The target is the lactose-specific EIIA component of the PTS system from Bacillota.

Target sequence: MSQNISMEQIFTIIGLAGDAKSGFYQAFELIKNNEYEEAEKLIKEANETLTQAHRIQTELITLEAQGNKSEVGVILIHAQDHLMNAILTKELINHMISMQKQINELKK

Starting nanobody, numbered sequentially along the chain: QLQLVESGGGLVQAGGSLRLSCTASGSWSVAGWFRQGPGKEREFVAVIIADDGLTYYVDSVKGRFTISRDNAKNTLYLQMNSLKSEDTAVYYCAAVAHGGRRDLYWGKGTRVTVSS

Here is the predicted structure of the unmutated complex.
Amino acid sequence: MSQNISMEQIFTIIGLAGDAKSGFYQAFELIKNNEYEEAEKLIKEANETLTQAHRIQTELITLEAQGNKSEVGVILIHAQDHLMNAILTKELINHMISMQKQINELKK
Amino acid sequence: QLQLVESGGGLVQAGGSLRLSCTASGSWSVAGWFRQGPGKEREFVAVIIADDGLTYYVDSVKGRFTISRDNAKNTLYLQMNSLKSEDTAVYYCAAVAHGGRRDLYWGKGTRVTVSS
């Protein structure tokens, strides 16, 4: 049984990864301004977006492991780069938010 | 939610040129063009990625089509040169919105007919 990898799925991974990154950056800006509740809302939404992107990536990895190699291999590789960068951004932003909260407390 | 409105389609002779436009009602993280020819499945044409500005094309249009954007107008373009009869299709704008639903948004499409 063969299944073609959809360029629509690849578009979606790239787009969701970018949207999640934007959400994490906006959340950090809100923390800098002591808007913690709005930041937590954005982080939750960005995490949900990243989870959806990861689900699509898992489907594509499964198809490749079954021998369903895509003709669009270079763009699929690039889409996974965007996803990995968004995951790293999430991890780094979490640390930066923790540090920023300490800074905010010291300025009181 | 994100609205995408295409324009610029029409009838053109083979070897001619046409520029498609897609105006978005909000920001997007990825956008591009797909097309559906008569009796065919919808296929990828070109993409532009907001974060890094990189572009990708299906092999059949490389060197002939150019995707670009105008951030001030929130508009995506597809410049189509050296058109062939096999480029005849309905062309759709597609994008993933910032803060929108977690899926692609689609325009209604604009028809391009390339005559011999």

All structures and binding changes here are computed predictions, not measurements.

Ala97Lys in the binder is predicted to be strongly unfavorable for binding, compared with the starting design. Ala97 only grazes target Asp19, and with lysine the binder cannot be placed on the target with confidence. The long, charged side chain may not fit here, but there are no reliable contacts to confirm that. The starting design remains the reference, the best design so far and the basis for the next mutant.

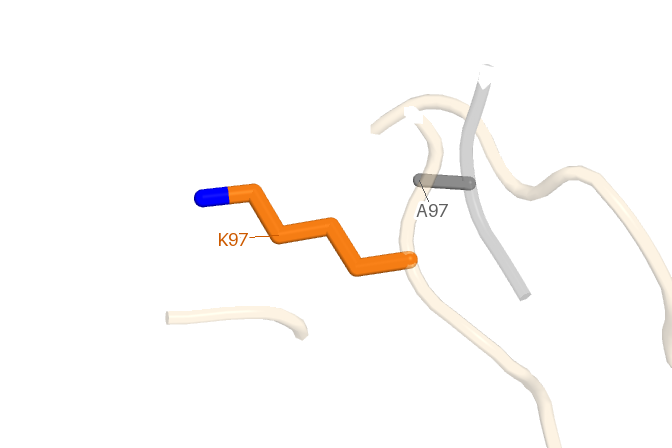
Ala97Lys, with the old side chain gray and the new one orange; target residues, blue in close-ups, are too distant to appear here. Each close-up shows one of several predicted models, with close polar atoms joined by dashes; a bond that most other predictions lack is treated as absent in the text.

In terms of predicted binding, Asp103Gly makes the binder far inferior to the reference. Neither residue does more than brush the target, but neighboring binder Arg102 loses its packing and salt bridge with target Glu48. The aspartate may hold the loop in a shape that positions this arginine, and it stays.

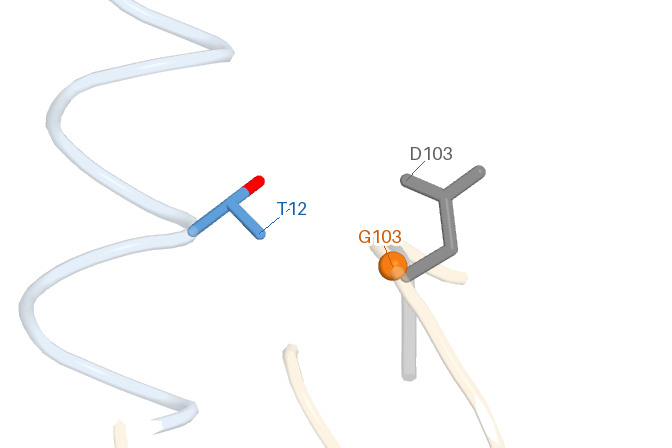
Asp103Gly beside target Thr12.

The Asp103Thr mutant is expected to lose much of the reference's affinity. Asp103 has only glancing contact with target Thr12 and Leu16, yet threonine leaves no trustworthy bound arrangement. Glycine's flexibility therefore cannot explain both losses, which suggests a structural role for the aspartate itself.

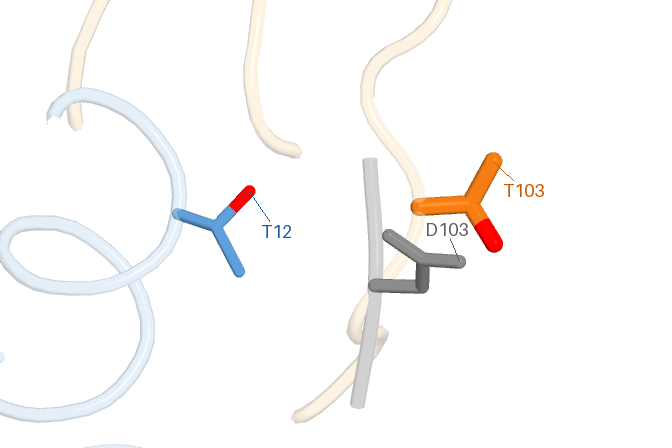
Asp103Thr beside target Thr12.

With Gly99His, modelled affinity holds about level. Histidine keeps the backbone hydrogen bond to target Asp19 and adds a hydrogen bond to target Glu45, while binder His98 settles against Asp19. The extra contacts bring no clear benefit, so the swap is not carried forward.

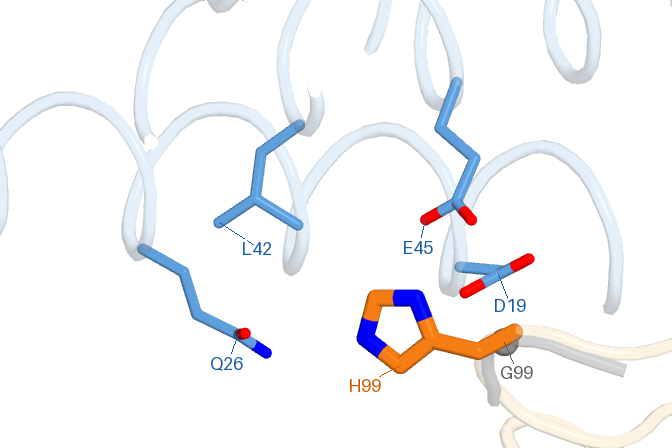
Gly99His with target Asp19, Gln26, Leu42 and Glu45.

The affinity prediction for Val47Met is an improvement over the reference. Valine rests on target Phe11, whereas the longer methionine reaches both Phe11 and Ile14. Elsewhere, binder Asp52 loses its hydrogen bonds to target His78 and His82, and binder His98 trades its hydrogen bond to target Asp19 for packing. Fuller coverage of the hydrophobic patch seems to outweigh these polar losses. This mutant becomes the reference.

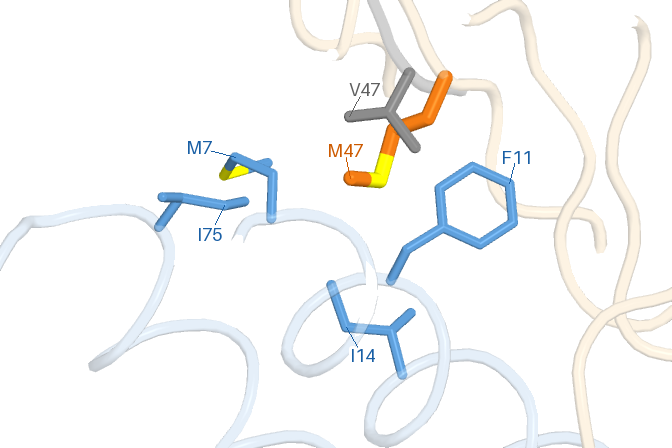
Val47Met among target Met7, Phe11, Ile14 and Ile75.

Consider His98Gly: relative to the reference, computed affinity is lowered. Histidine lies against target Asp19 and Ser22, while glycine scarcely reaches Asp19. Binder Gly100 and Arg102 gain backbone hydrogen bonds to target Asp19 and Gln52, respectively, but Arg102 loses its bond to the backbone of target Glu45, and binder Leu104 comes off target Glu8. A loosened, rearranged loop may be the cause, and His98 stays.

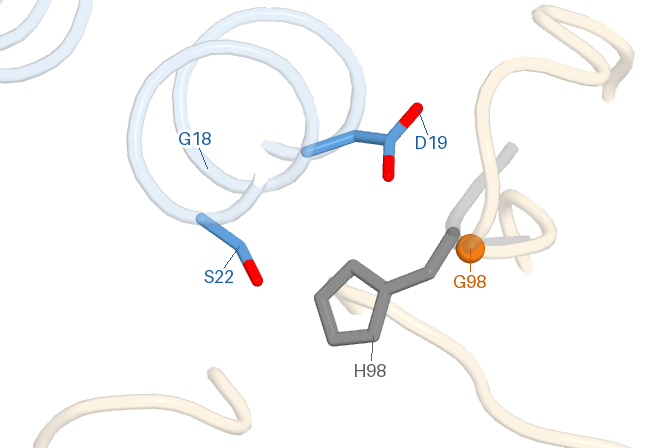
His98Gly near target Gly18, Asp19 and Ser22.

Leu104Ile is predicted to be favorable for binding the target. Both isomers sit against target Glu8 and Phe11, so the contacts do not explain the gain. Isoleucine branches closer to the backbone and might fit more snugly or steady the chain. The reference now carries Met47 and Ile104.

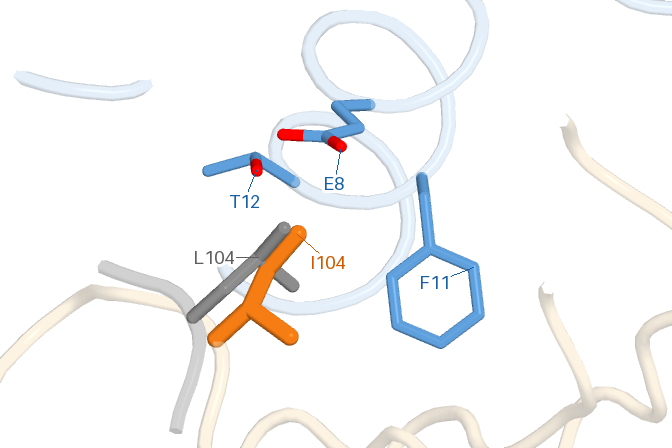
Leu104Ile with target Glu8, Phe11 and Thr12.

For binding the target, Gly32Val is expected to make the binder inferior to the reference. Valine turns a marginal contact with target Phe11 into real packing, but binder Ala94 loses its own contact with that residue. The space around the ring is probably already full, so added bulk displaces a neighbor. Gly32 is retained.

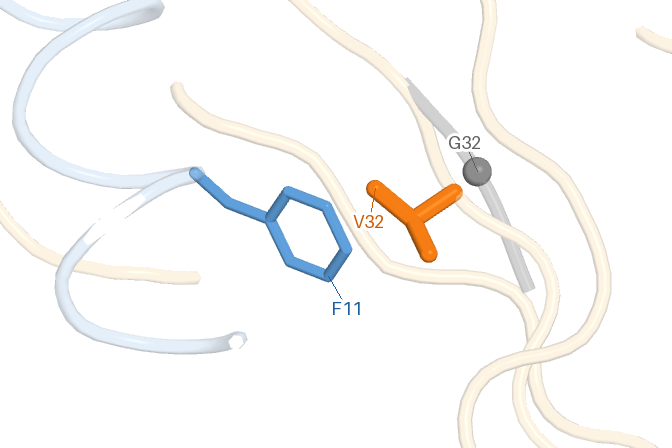
Gly32Val beside target Phe11.

The Ser29Asn mutant is predicted to lose affinity. Serine lies over target Gly15 and Gly18 and hydrogen-bonds to the Gly15 backbone. Asparagine keeps all of this and extends to target Asp19, where binder His98 loses its packing. The two glycines let the binder approach the target helix closely, which may leave little room for a larger side chain. The swap is dropped.

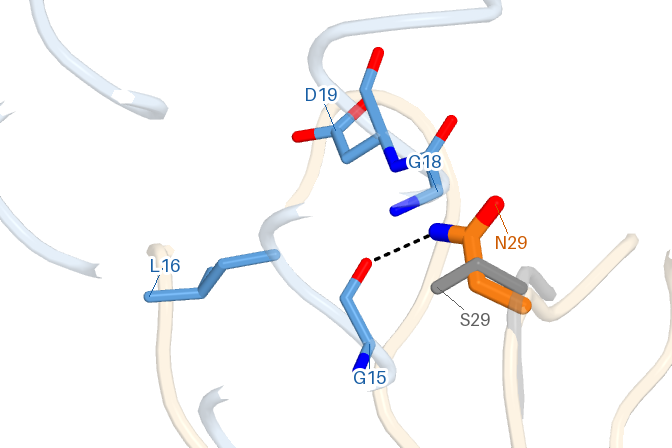
Ser29Asn against target Gly15, Leu16, Gly18 and Asp19.

After His98Asn, computed affinity is about unchanged, and the reference stands. The histidine's packing against target Asp19 and Ser22 fades to light contact with those residues and Gly18. Since asparagine is tolerated where glycine is not, having a side chain to restrain the loop may matter more than this particular packing.

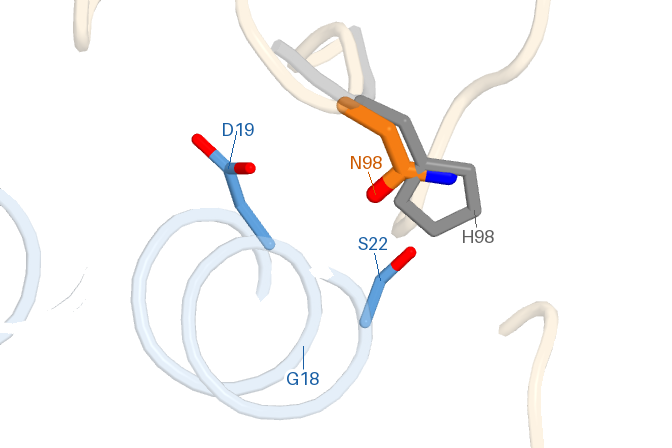
His98Asn near target Gly18, Asp19 and Ser22.

The affinity prediction for Met47Val is a decline from the reference. Returning to valine preserves contact with target Phe11 but gives up Ile14, and binder His98 also slips off target Ser22. Methionine is thus preferred with either leucine or isoleucine at binder position 104, which supports the idea that its reach matters. Met47 stays.

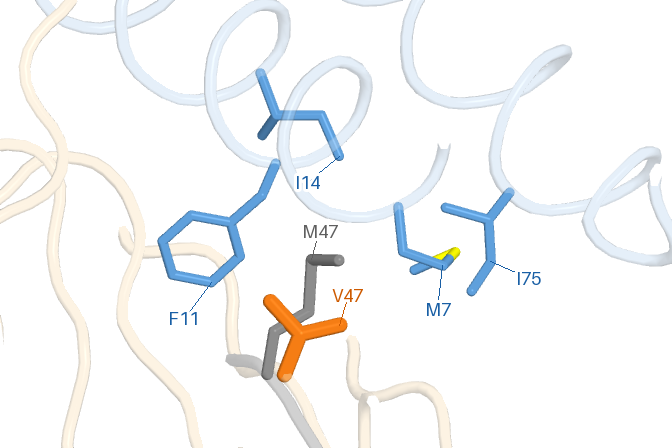
Met47Val among target Met7, Phe11, Ile14 and Ile75.

Consider Ser29Ala: modelled affinity is neither clearly raised nor lowered. Alanine gives up the hydrogen bond to the backbone of target Gly15 but still nestles against Gly15 and Gly18. That bond appears dispensable as long as the side chain is small. The reference keeps serine.

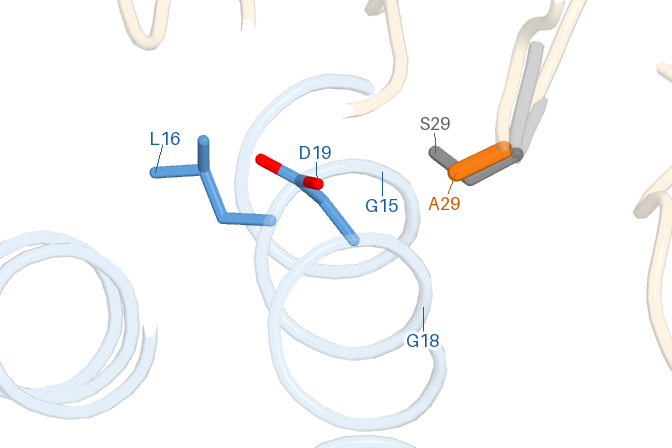
Ser29Ala against target Gly15, Leu16, Gly18 and Asp19.

Ser29Glu is computed to be unfavorable for binding. Glutamate loses the backbone bond to target Gly15, gains a hydrogen bond to target Ser22, and brings its negative charge close to target Asp19. Binder His98 exchanges its packing against Asp19 for hydrogen bonds to target Asp19 and Gln26. Charge repulsion plausibly accompanies the crowding, and the swap is set aside.

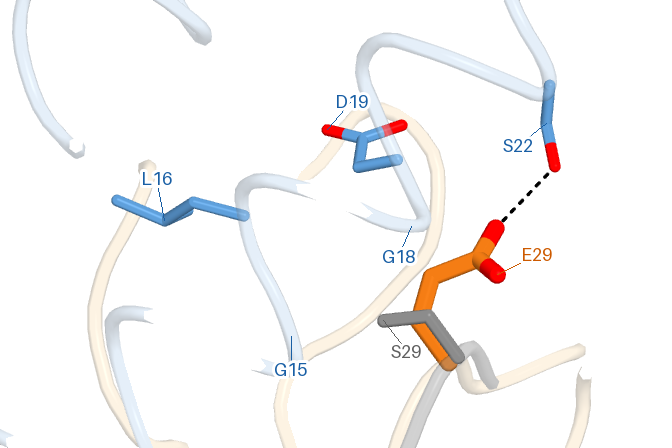
Ser29Glu with target Gly15, Gly18, Asp19 and Ser22.

In terms of predicted binding, Gly99His, now alongside Met47 and Ile104, leaves the binder on par with the reference. The backbone bond to target Asp19 persists and histidine adds hydrogen bonds to target Gln26 and Glu45, while binder His98 loses its packing against target Ser22. The new bonds may do little more than replace bonds to water. Gly99 stays.

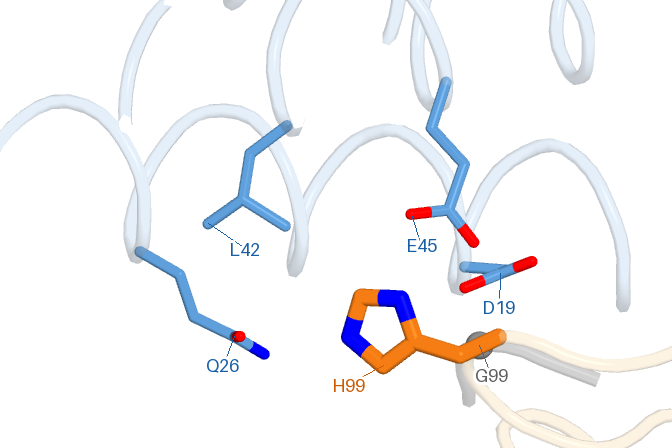
Gly99His shown with target Asp19, Gln26, Leu42 and Glu45.

The Gly99Val mutant is expected to bind more weakly than the reference and is not kept. Valine loses the backbone hydrogen bond to target Asp19 and finds no lasting contact of its own. Binder His98 gains a hydrogen bond to Asp19 but leaves target Ser22. Because the larger histidine is tolerated at position 99, the likelier problem is valine's branching next to the backbone, which could distort the loop.

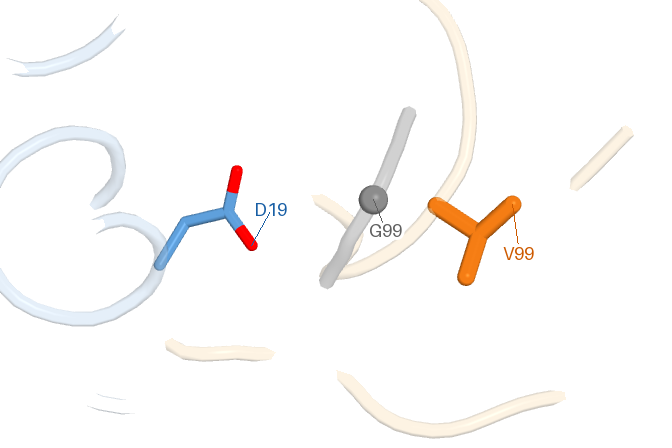
Gly99Val beside target Asp19.

As a result of Ser29Gln, predicted affinity decreases sharply. Glutamine spreads onto target Asp19 and loses the bond to the Gly15 backbone. Binder His98 trades its packing against target Asp19 and Ser22 for a hydrogen bond to Asp19, and binder Met47 loses target Ile14. Even uncharged bulk here seems to disturb the wider interface, so the reference is unchanged.

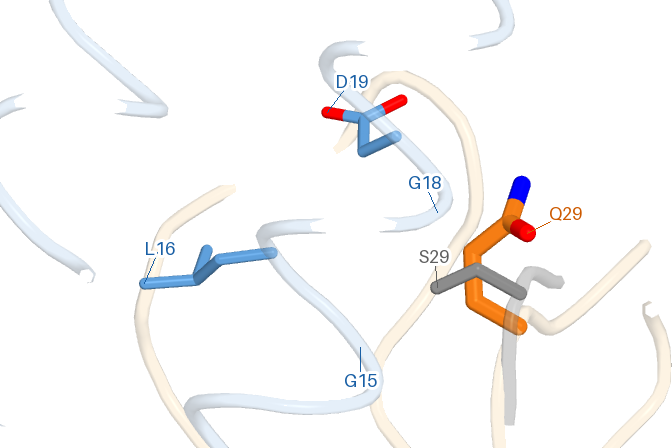
Ser29Gln against target Gly15, Leu16, Gly18 and Asp19.

The affinity prediction for Ser29Arg is a decline from the reference. In place of serine's bond to target Gly15, arginine forms a salt bridge with target Asp19 and hydrogen bonds to target Ser22 and the Gly18 backbone. Packing shifts elsewhere: binder Val30, Met47 and Ile49 lose target Gly15, Ile14 and His82, respectively, while binder Phe34, Met47 and Leu54 pick up target Met7, Ile75 and His78. Complementary charge apparently cannot make up for a side chain large enough to shift the binder. Ser29 stays.

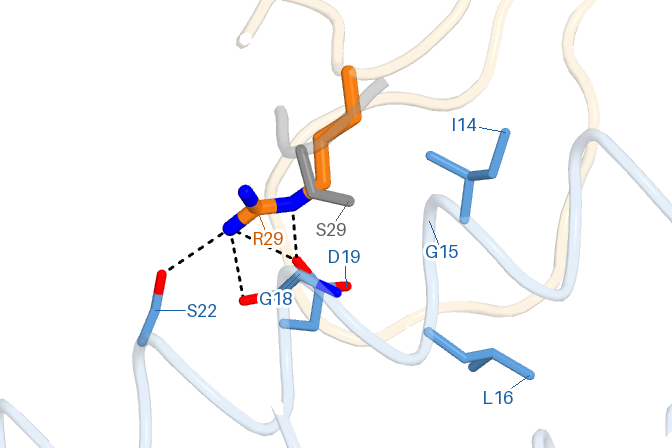
Ser29Arg with target Ile14, Gly15, Gly18, Asp19 and Ser22.

Consider Tyr56Leu: computed affinity is about the same as that of the reference. Leucine keeps the contact with target Ile75 but loses tyrosine's packing and hydrogen bond with target His78. Binder Leu54 now meets His78 and binder Phe34 meets target Met7, which may compensate. The swap is not adopted.

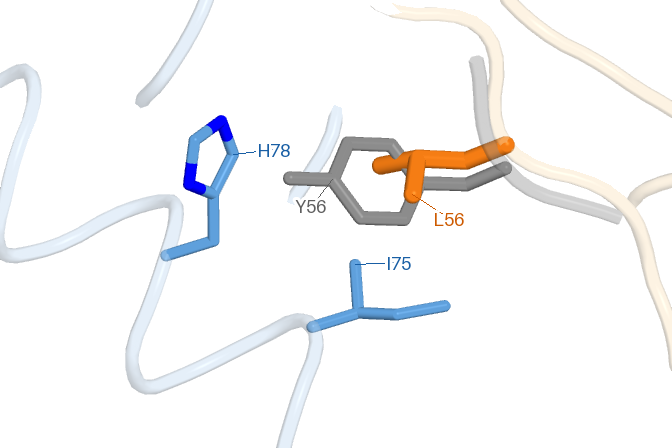
Tyr56Leu beside target Ile75 and His78.

The best design overall carries Val47Met and Leu104Ile. It is predicted to bind better than the starting nanobody, and its interface is modelled with confidence.

Final sequence: QLQLVESGGGLVQAGGSLRLSCTASGSWSVAGWFRQGPGKEREFVAMIIADDGLTYYVDSVKGRFTISRDNAKNTLYLQMNSLKSEDTAVYYCAAVAHGGRRDIYWGKGTRVTVSS

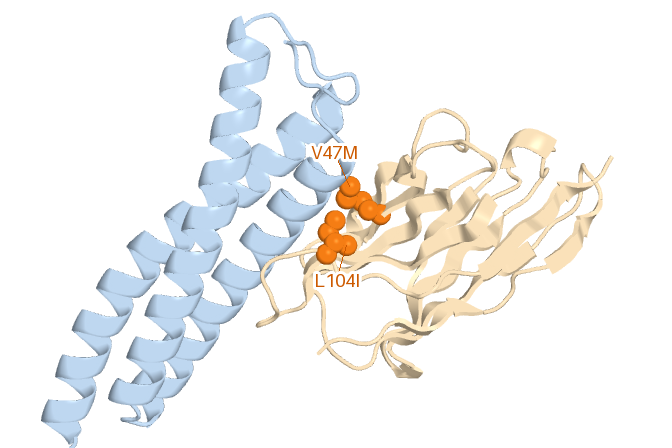
The final complex, with the target pale blue, the binder pale orange, and the side chains changed by Val47Met and Leu104Ile as orange spheres.

The predictions favor a binder that encloses target Phe11 and Ile14 in well-fitted hydrophobic side chains. Binder Val30, Phe34, Met47, Ile49, Ala94, Val96 and Ile104 cover this patch, with methionine preferred to valine at 47 and isoleucine to leucine at 104. Around it, binder Arg42, Asp51 and Arg102 form salt bridges with target Glu8, Lys21 and Glu48, respectively, though no swap tests them directly.

On the binder, the predictions also favor a small serine or alanine at 29, facing the target's glycines, along with glycine at 32, alanine at 97 and aspartate at 103. Position 98 accepts histidine or asparagine, 56 accepts tyrosine or leucine, and 99 accepts glycine or histidine, both of which keep the backbone bond to target Asp19. The swaps to avoid are larger residues of any charge at 29, valine at 32 or 99, lysine at 97, glycine at 98, and glycine or threonine at 103. Extra polar contacts alone bring no predicted gain in these mutants, and residues that hardly meet the target can still be costly to replace.